A protein surface that sets an exposed strand beside a helix poses a mixed chemical problem: it presents backbone groups that can hydrogen-bond, nonpolar side chains that can be buried, and charges that are costly to strip of water. The bacterial hydrogenase maturation protease offered such a site to a 123-residue nanobody.

Target sequence: MASDRVRLLALGNDLLADDAFGLLVAREARSALPDLDVVDAAAGGLGLLDLVLDADRLIVVDTLASRTAAPGTIHVVRDGEMQVAYGPSPHYTGLWEVLALGRALGLAVPKDVVIIAVEAADCTTVGGSMHPAVRGAVPEVVRLIGDLTTGR

Starting nanobody: QVQLQESGGGLVQAGDSLRLSCAASGRTSSILLMGWFRQAPGKEREFVAASALRNYYADSVKGRFTISRNNAKNTVYLQMNSLKPEDTAVYYCVASTTMVINKPPSEKDVPYWGQGTQVTVSS

Folding the sequences together gives this model.
Amino acid sequence: MASDRVRLLALGNDLLADDAFGLLVAREARSALPDLDVVDAAAGGLGLLDLVLDADRLIVVDTLASRTAAPGTIHVVRDGEMQVAYGPSPHYTGLWEVLALGRALGLAVPKDVVIIAVEAADCTTVGGSMHPAVRGAVPEVVRLIGDLTTGR
Amino acid sequence: QVQLQESGGGLVQAGDSLRLSCAASGRTSSILLMGWFRQAPGKEREFVAASALRNYYADSVKGRFTISRNNAKNTVYLQMNSLKPEDTAVYYCVASTTMVINKPPSEKDVPYWGQGTQVTVSS
């Protein structure tokens, strides 16, 4: 009955090649994990505040263009450490600012935030297709999400 | 900002078991991965095992070594069974705030290291 409420926040934009990855993961996760609370959004910033409240664990799926690994590489990061490890990302740059704001306002922010970021080849080409290695990461990311919803 | 302290190393005979421990202190809330590397004399550091969202092992130790973790104490353990002379090395506790799925961490991807503890396995 009482259990941690887990939410998947999938970030992405269908128009920008590999930037659609999170949305594809959200679609596959809804099918494979039908009880999972899944929310998708096109961009970050303060608009994320309402999307992160009232979950105990937040799993964020996004792309990363660090150029430090091959496309399709799956990085996992705890909140607050993404910028140190990989530099800024347009989608999650404001995420911990949003979480910090929610805490300062006394809102019900998640106590556990995990970011799954897939290395992208191209997040800028309008109408571009997803790189095969990036698309190929979807099943493993969905499996990882499943593990995180049942593991503690 | 993270300090790591190993313990449990020593001299044992081939076939024996040994348990290493490593306690983390400092800014431990951001640690995702804790694990072990080792360096034998004249060799480069090599990955041994890591505990994060999943447990990972080098092929050379699978089935013989078991990693476990107590998050409340910020402590990782390495149970080493069926030890061989080839396991002789300095064992380093490591920690990271990131990981890459299905790949063992490389030395460059792990920012926090302990001082090391010697394990010697005589034949």

Structures and binding effects alike were computed, not measured. Residues are numbered sequentially along each chain, without an antibody numbering scheme.

## R54S in CDR2

The R54S variant was predicted to bind less strongly than the starting design. Binder Arg54 had formed salt bridges with Glu140 and Asp147 on the target helix, despite the like charge of nearby Arg143. The variant could not be placed reliably, but a short, neutral serine presumably forfeited both bridges.

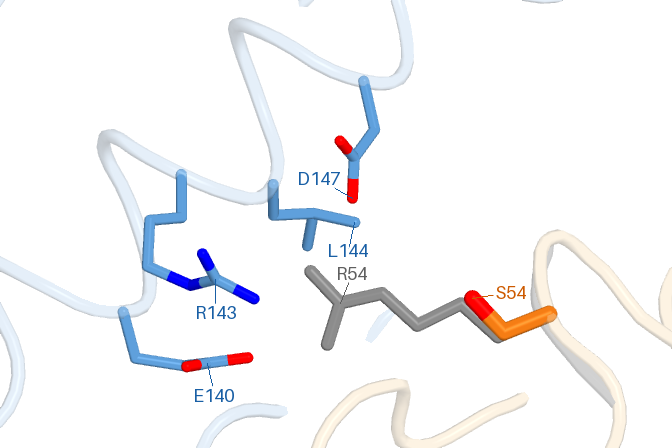
R54S laid onto the earlier pose, with the old side chain gray, the new one orange, and target Glu140, Arg143 and Asp147 blue. Only one of the repeated predictions is pictured each time, with dashes for its possible hydrogen bonds; the description keeps to bonds found in a majority of the models.

## T98L in CDR3

The T98L substitution seemed to hurt modelled binding. Binder Thr98 had rested against target Val77 and Tyr86. Leucine added nonpolar bulk and removed a hydroxyl, but without a dependable structure the cause remained open.

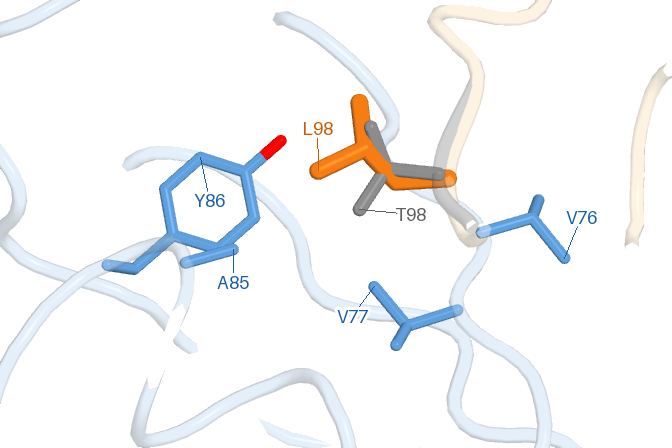
T98L beside target Val77 and Tyr86.

## L53W in CDR2

Incorporating L53W reduced predicted affinity. Binder Leu53 had covered a nonpolar patch formed by target Val76, Leu144 and Leu148. Tryptophan's position was uncertain; its double ring may have been too large.

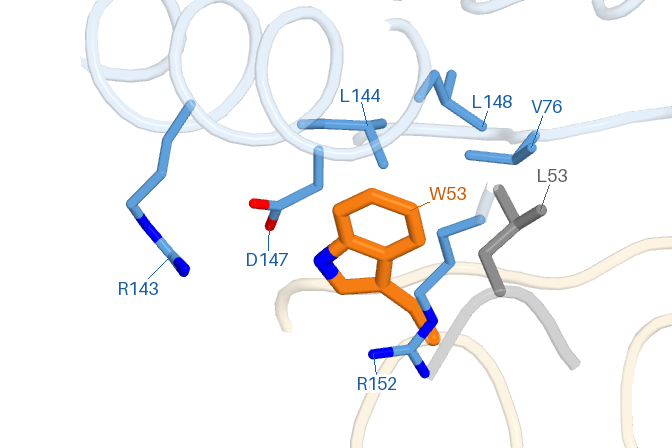
L53W near target Val76, Leu144 and Leu148.

## S30N in CDR1

With S30N in place, the nanobody was expected to bind worse. Binder Ser30 had lain against target Glu81. The longer amide may have fitted poorly there, although no trustworthy geometry emerged to show it.

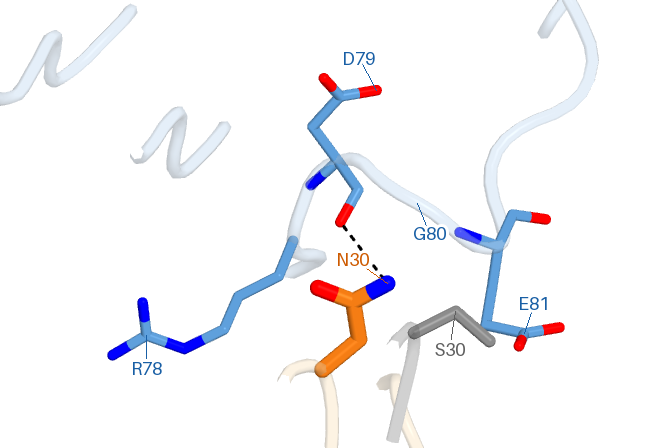
S30N beside target Arg78, Asp79 and Glu81.

## I101F in CDR3

With I101F, computed binding weakened. Binder Ile101 had paired its backbone with target Ile74 while contacting that residue, Val76, Glu140 and Leu144. The new arrangement was unresolved, but a rigid ring plausibly crowded this junction of strand and helix.

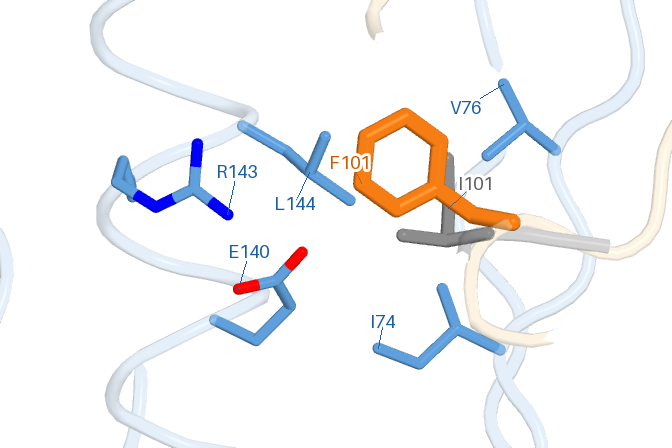
I101F among target Ile74, Val76, Glu140 and Leu144.

## T98I in CDR3

In the modelled complex, the T98I variant bound less favorably than the working design. Isoleucine kept threonine's branching, yet whether it retained the contacts with target Val77 and Tyr86 was unclear. Together with leucine, it suggested that aliphatic bulk was a poor exchange for a hydroxyl here.

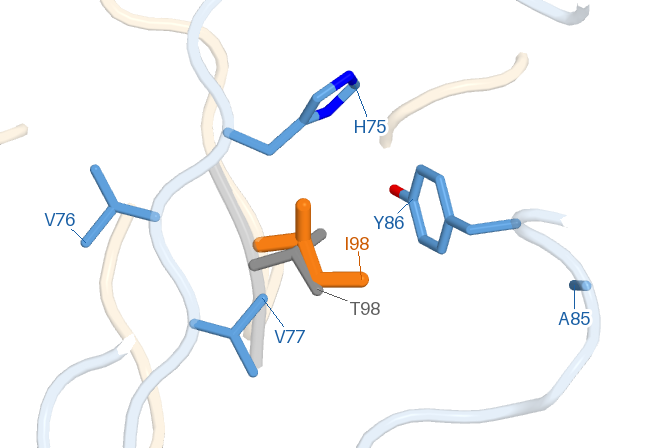
T98I near target His75, Val77 and Tyr86.

## N102S in CDR3

The N102S variant was predicted to bind less strongly than the working design. Binder Asn102 had hydrogen-bonded to target Glu140. Serine may have been too short to reach, though its placement was not established.

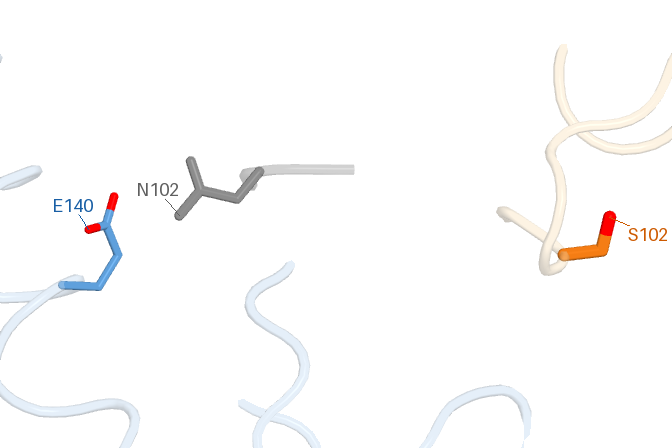
N102S laid onto the earlier pose beside target Glu140.

## T98Y in CDR3

The T98Y substitution appeared to help predicted binding, and it entered the working design. Tyrosine preserved the contacts with target Val77 and Tyr86, and both lay against and hydrogen-bonded to target His75. Elsewhere, binder Ser30 lost contact with target Glu81. A flat ring bearing a polar group probably supplied what leucine and isoleucine could not.

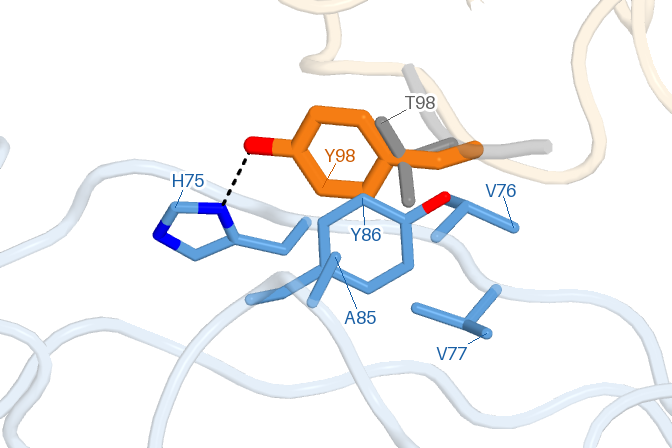
T98Y with target His75, Val77 and Tyr86.

## L32I in CDR1

Incorporating L32I sharply reduced computed affinity relative to the T98Y design. Binder Leu32 had touched target Val76, and the variant yielded no reliable binding geometry. Because the two side chains are isomers, the loss pointed to shape, perhaps branching too near the backbone.

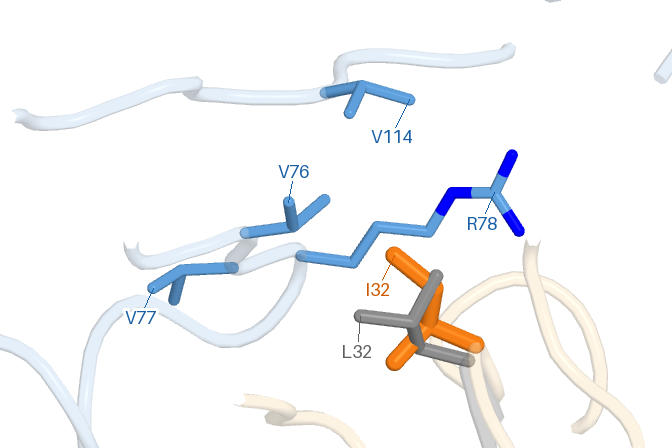
L32I near target Val76, Val77 and Arg78.

## L53F in CDR2

With L53F in place, the nanobody was expected to bind better, and the substitution was kept alongside T98Y. In the preceding design, binder Leu53 had contacted target Val76 and made a backbone hydrogen bond to Arg152. Phenylalanine lacked that bond but spanned target Val76, Leu144 and Leu148, while binder Leu32 gained contact with target Val77. A single ring apparently filled the patch without tryptophan's excess bulk.

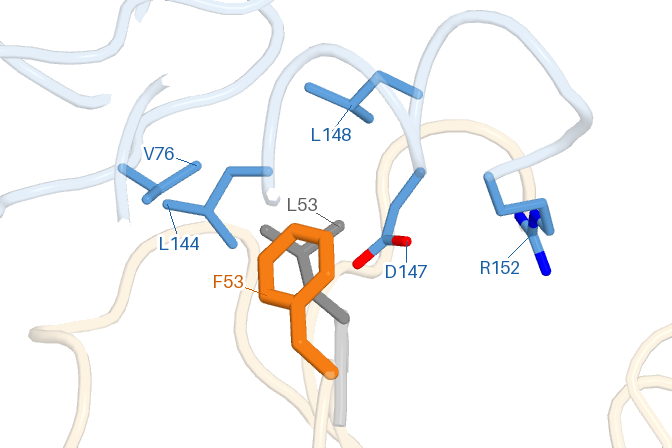
L53F with target Val76, Leu144, Leu148 and Arg152.

## M99I in CDR3

With M99I, predicted binding held about steady, and methionine was retained. The backbone hydrogen bond to target Val76 survived, and isoleucine added packing against that residue. Binder Phe53 and Tyr98 also reached target Arg152 and Met82, respectively, but these extra contacts brought no clear benefit.

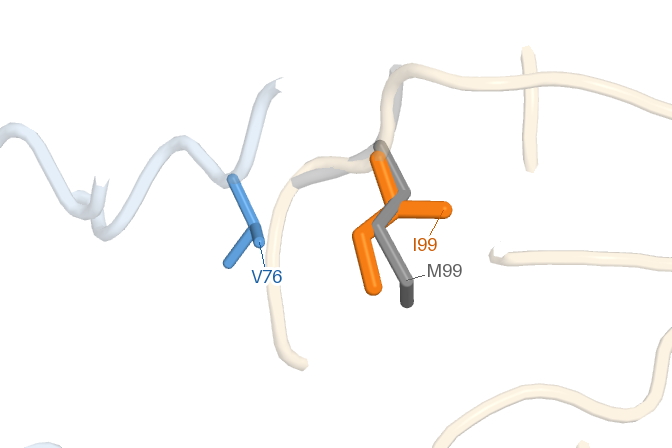
M99I beside target Val76.

## I101V in CDR3

In the modelled complex, the I101V variant bound about as favorably as the working design and was not adopted. Valine kept the backbone bond to target Ile74 and the contacts with Ile74 and Glu140, giving up Val76 and Leu144. The position seemed to tolerate trimming better than enlargement.

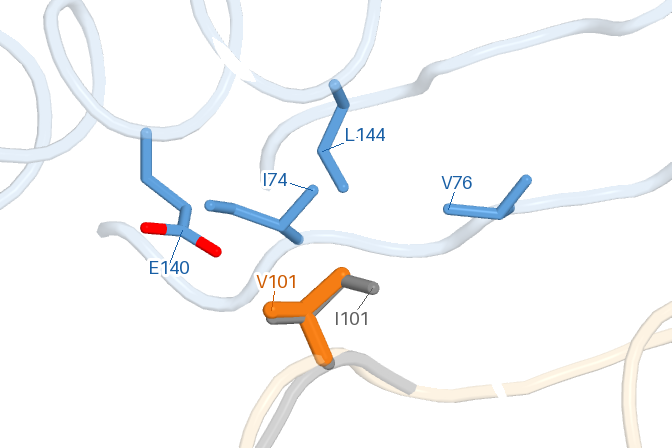
I101V among target Ile74, Val76, Glu140 and Leu144.

## S29F in CDR1

The S29F variant was predicted to bind more strongly and became the working design, retaining T98Y and L53F. Binder Ser29 had only grazed target Arg78, whereas phenylalanine settled against target Asp112. Since a phenyl ring offers no complementary charge, added surface contact was the likelier explanation.

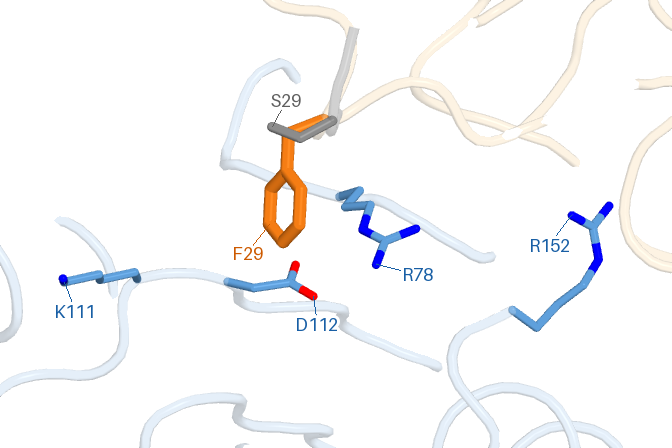
S29F near target Arg78, Lys111 and Asp112.

## M99W in CDR3

The M99W substitution seemed to hurt computed binding severely. The backbone bond to target Val76 persisted, but both binder residue 99 and binder Phe53 lost their packing against that valine. The bulky indole may therefore have disturbed a neighboring loop as well as its own site.

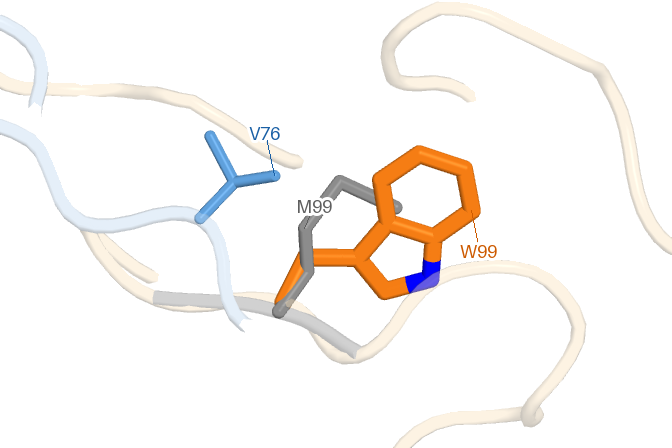
M99W beside target Val76.

## F53Y in CDR2

Incorporating F53Y lowered predicted affinity. In the working design, binder Phe53 had contacted target Val76, Leu144, Asp147, Leu148 and Arg152. Tyrosine kept only Leu144 and Asp147, hydrogen-bonding to the latter, while binder Asn102 gained a hydrogen bond to target Glu140. These polar gains apparently failed to repay the lost nonpolar burial.

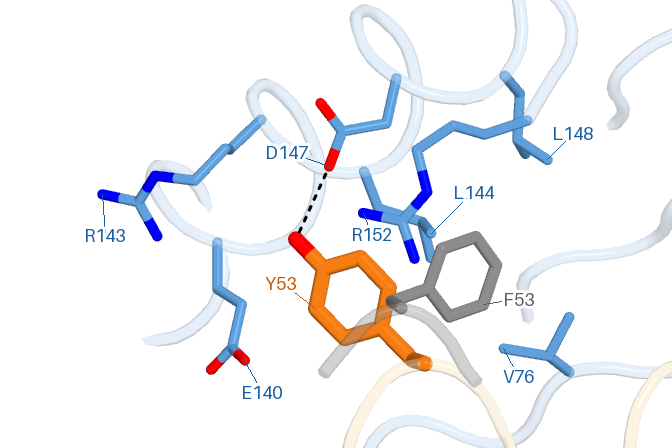
F53Y with target Val76, Leu144, Asp147 and Leu148.

## A52F in CDR2

With A52F in place, the nanobody was expected to bind far worse. Binder Ala52 had made a backbone hydrogen bond to target Arg152. Phenylalanine lost it and merely brushed target Val76, from which binder Phe53 also separated. The ring probably forced the loop out of its seat.

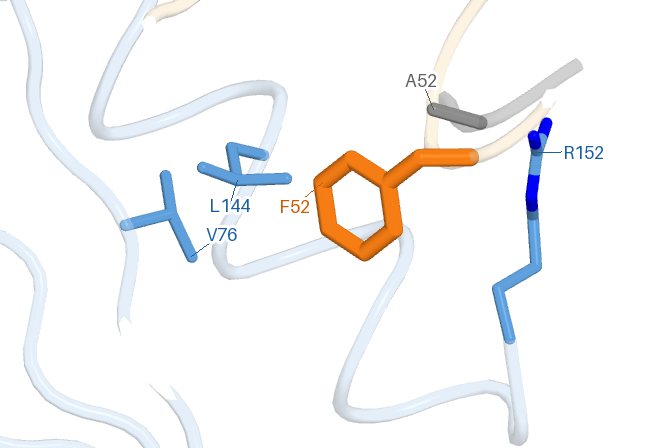
A52F near target Val76, Leu144 and Arg152.

## What the site favored

The best design combined S29F+L53F+T98Y. It was predicted to bind far better than the starting nanobody, with moderate confidence in the modelled interface.

Final nanobody: QVQLQESGGGLVQAGDSLRLSCAASGRTFSILLMGWFRQAPGKEREFVAASAFRNYYADSVKGRFTISRNNAKNTVYLQMNSLKPEDTAVYYCVASTYMVINKPPSEKDVPYWGQGTQVTVSS

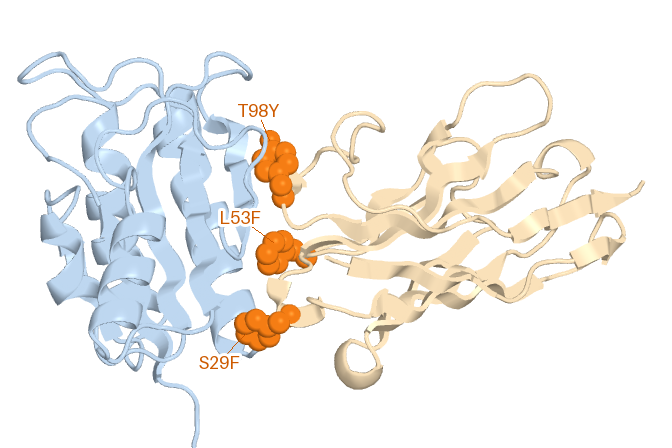
The final complex, with the target pale blue, the binder pale orange and the side chains of S29F+L53F+T98Y as orange spheres.

The predictions favored a CDR3 paired backbone to backbone with the target strand, through binder Thr97, Met99 and Ile101 opposite target Arg78, Val76 and Ile74. Moderate nonpolar side chains suited this segment: methionine or isoleucine at 99, and isoleucine or valine at 101. Around it, the preferred binder residues were tyrosine at 98 for target His75, phenylalanine at 53 for the patch between strand and helix, phenylalanine at 29 beside target Asp112, and arginine at 54 for target Glu140.

The predictions also favored leaving binder Ser30, Leu32, Ala52 and Asn102 unchanged. They disfavored the large rings tried at 52, 99 and 101, leucine or isoleucine at 98, and tryptophan or tyrosine at 53. Aromatic residues appeared to pay where they extended the interface while preserving the packing around target Val76.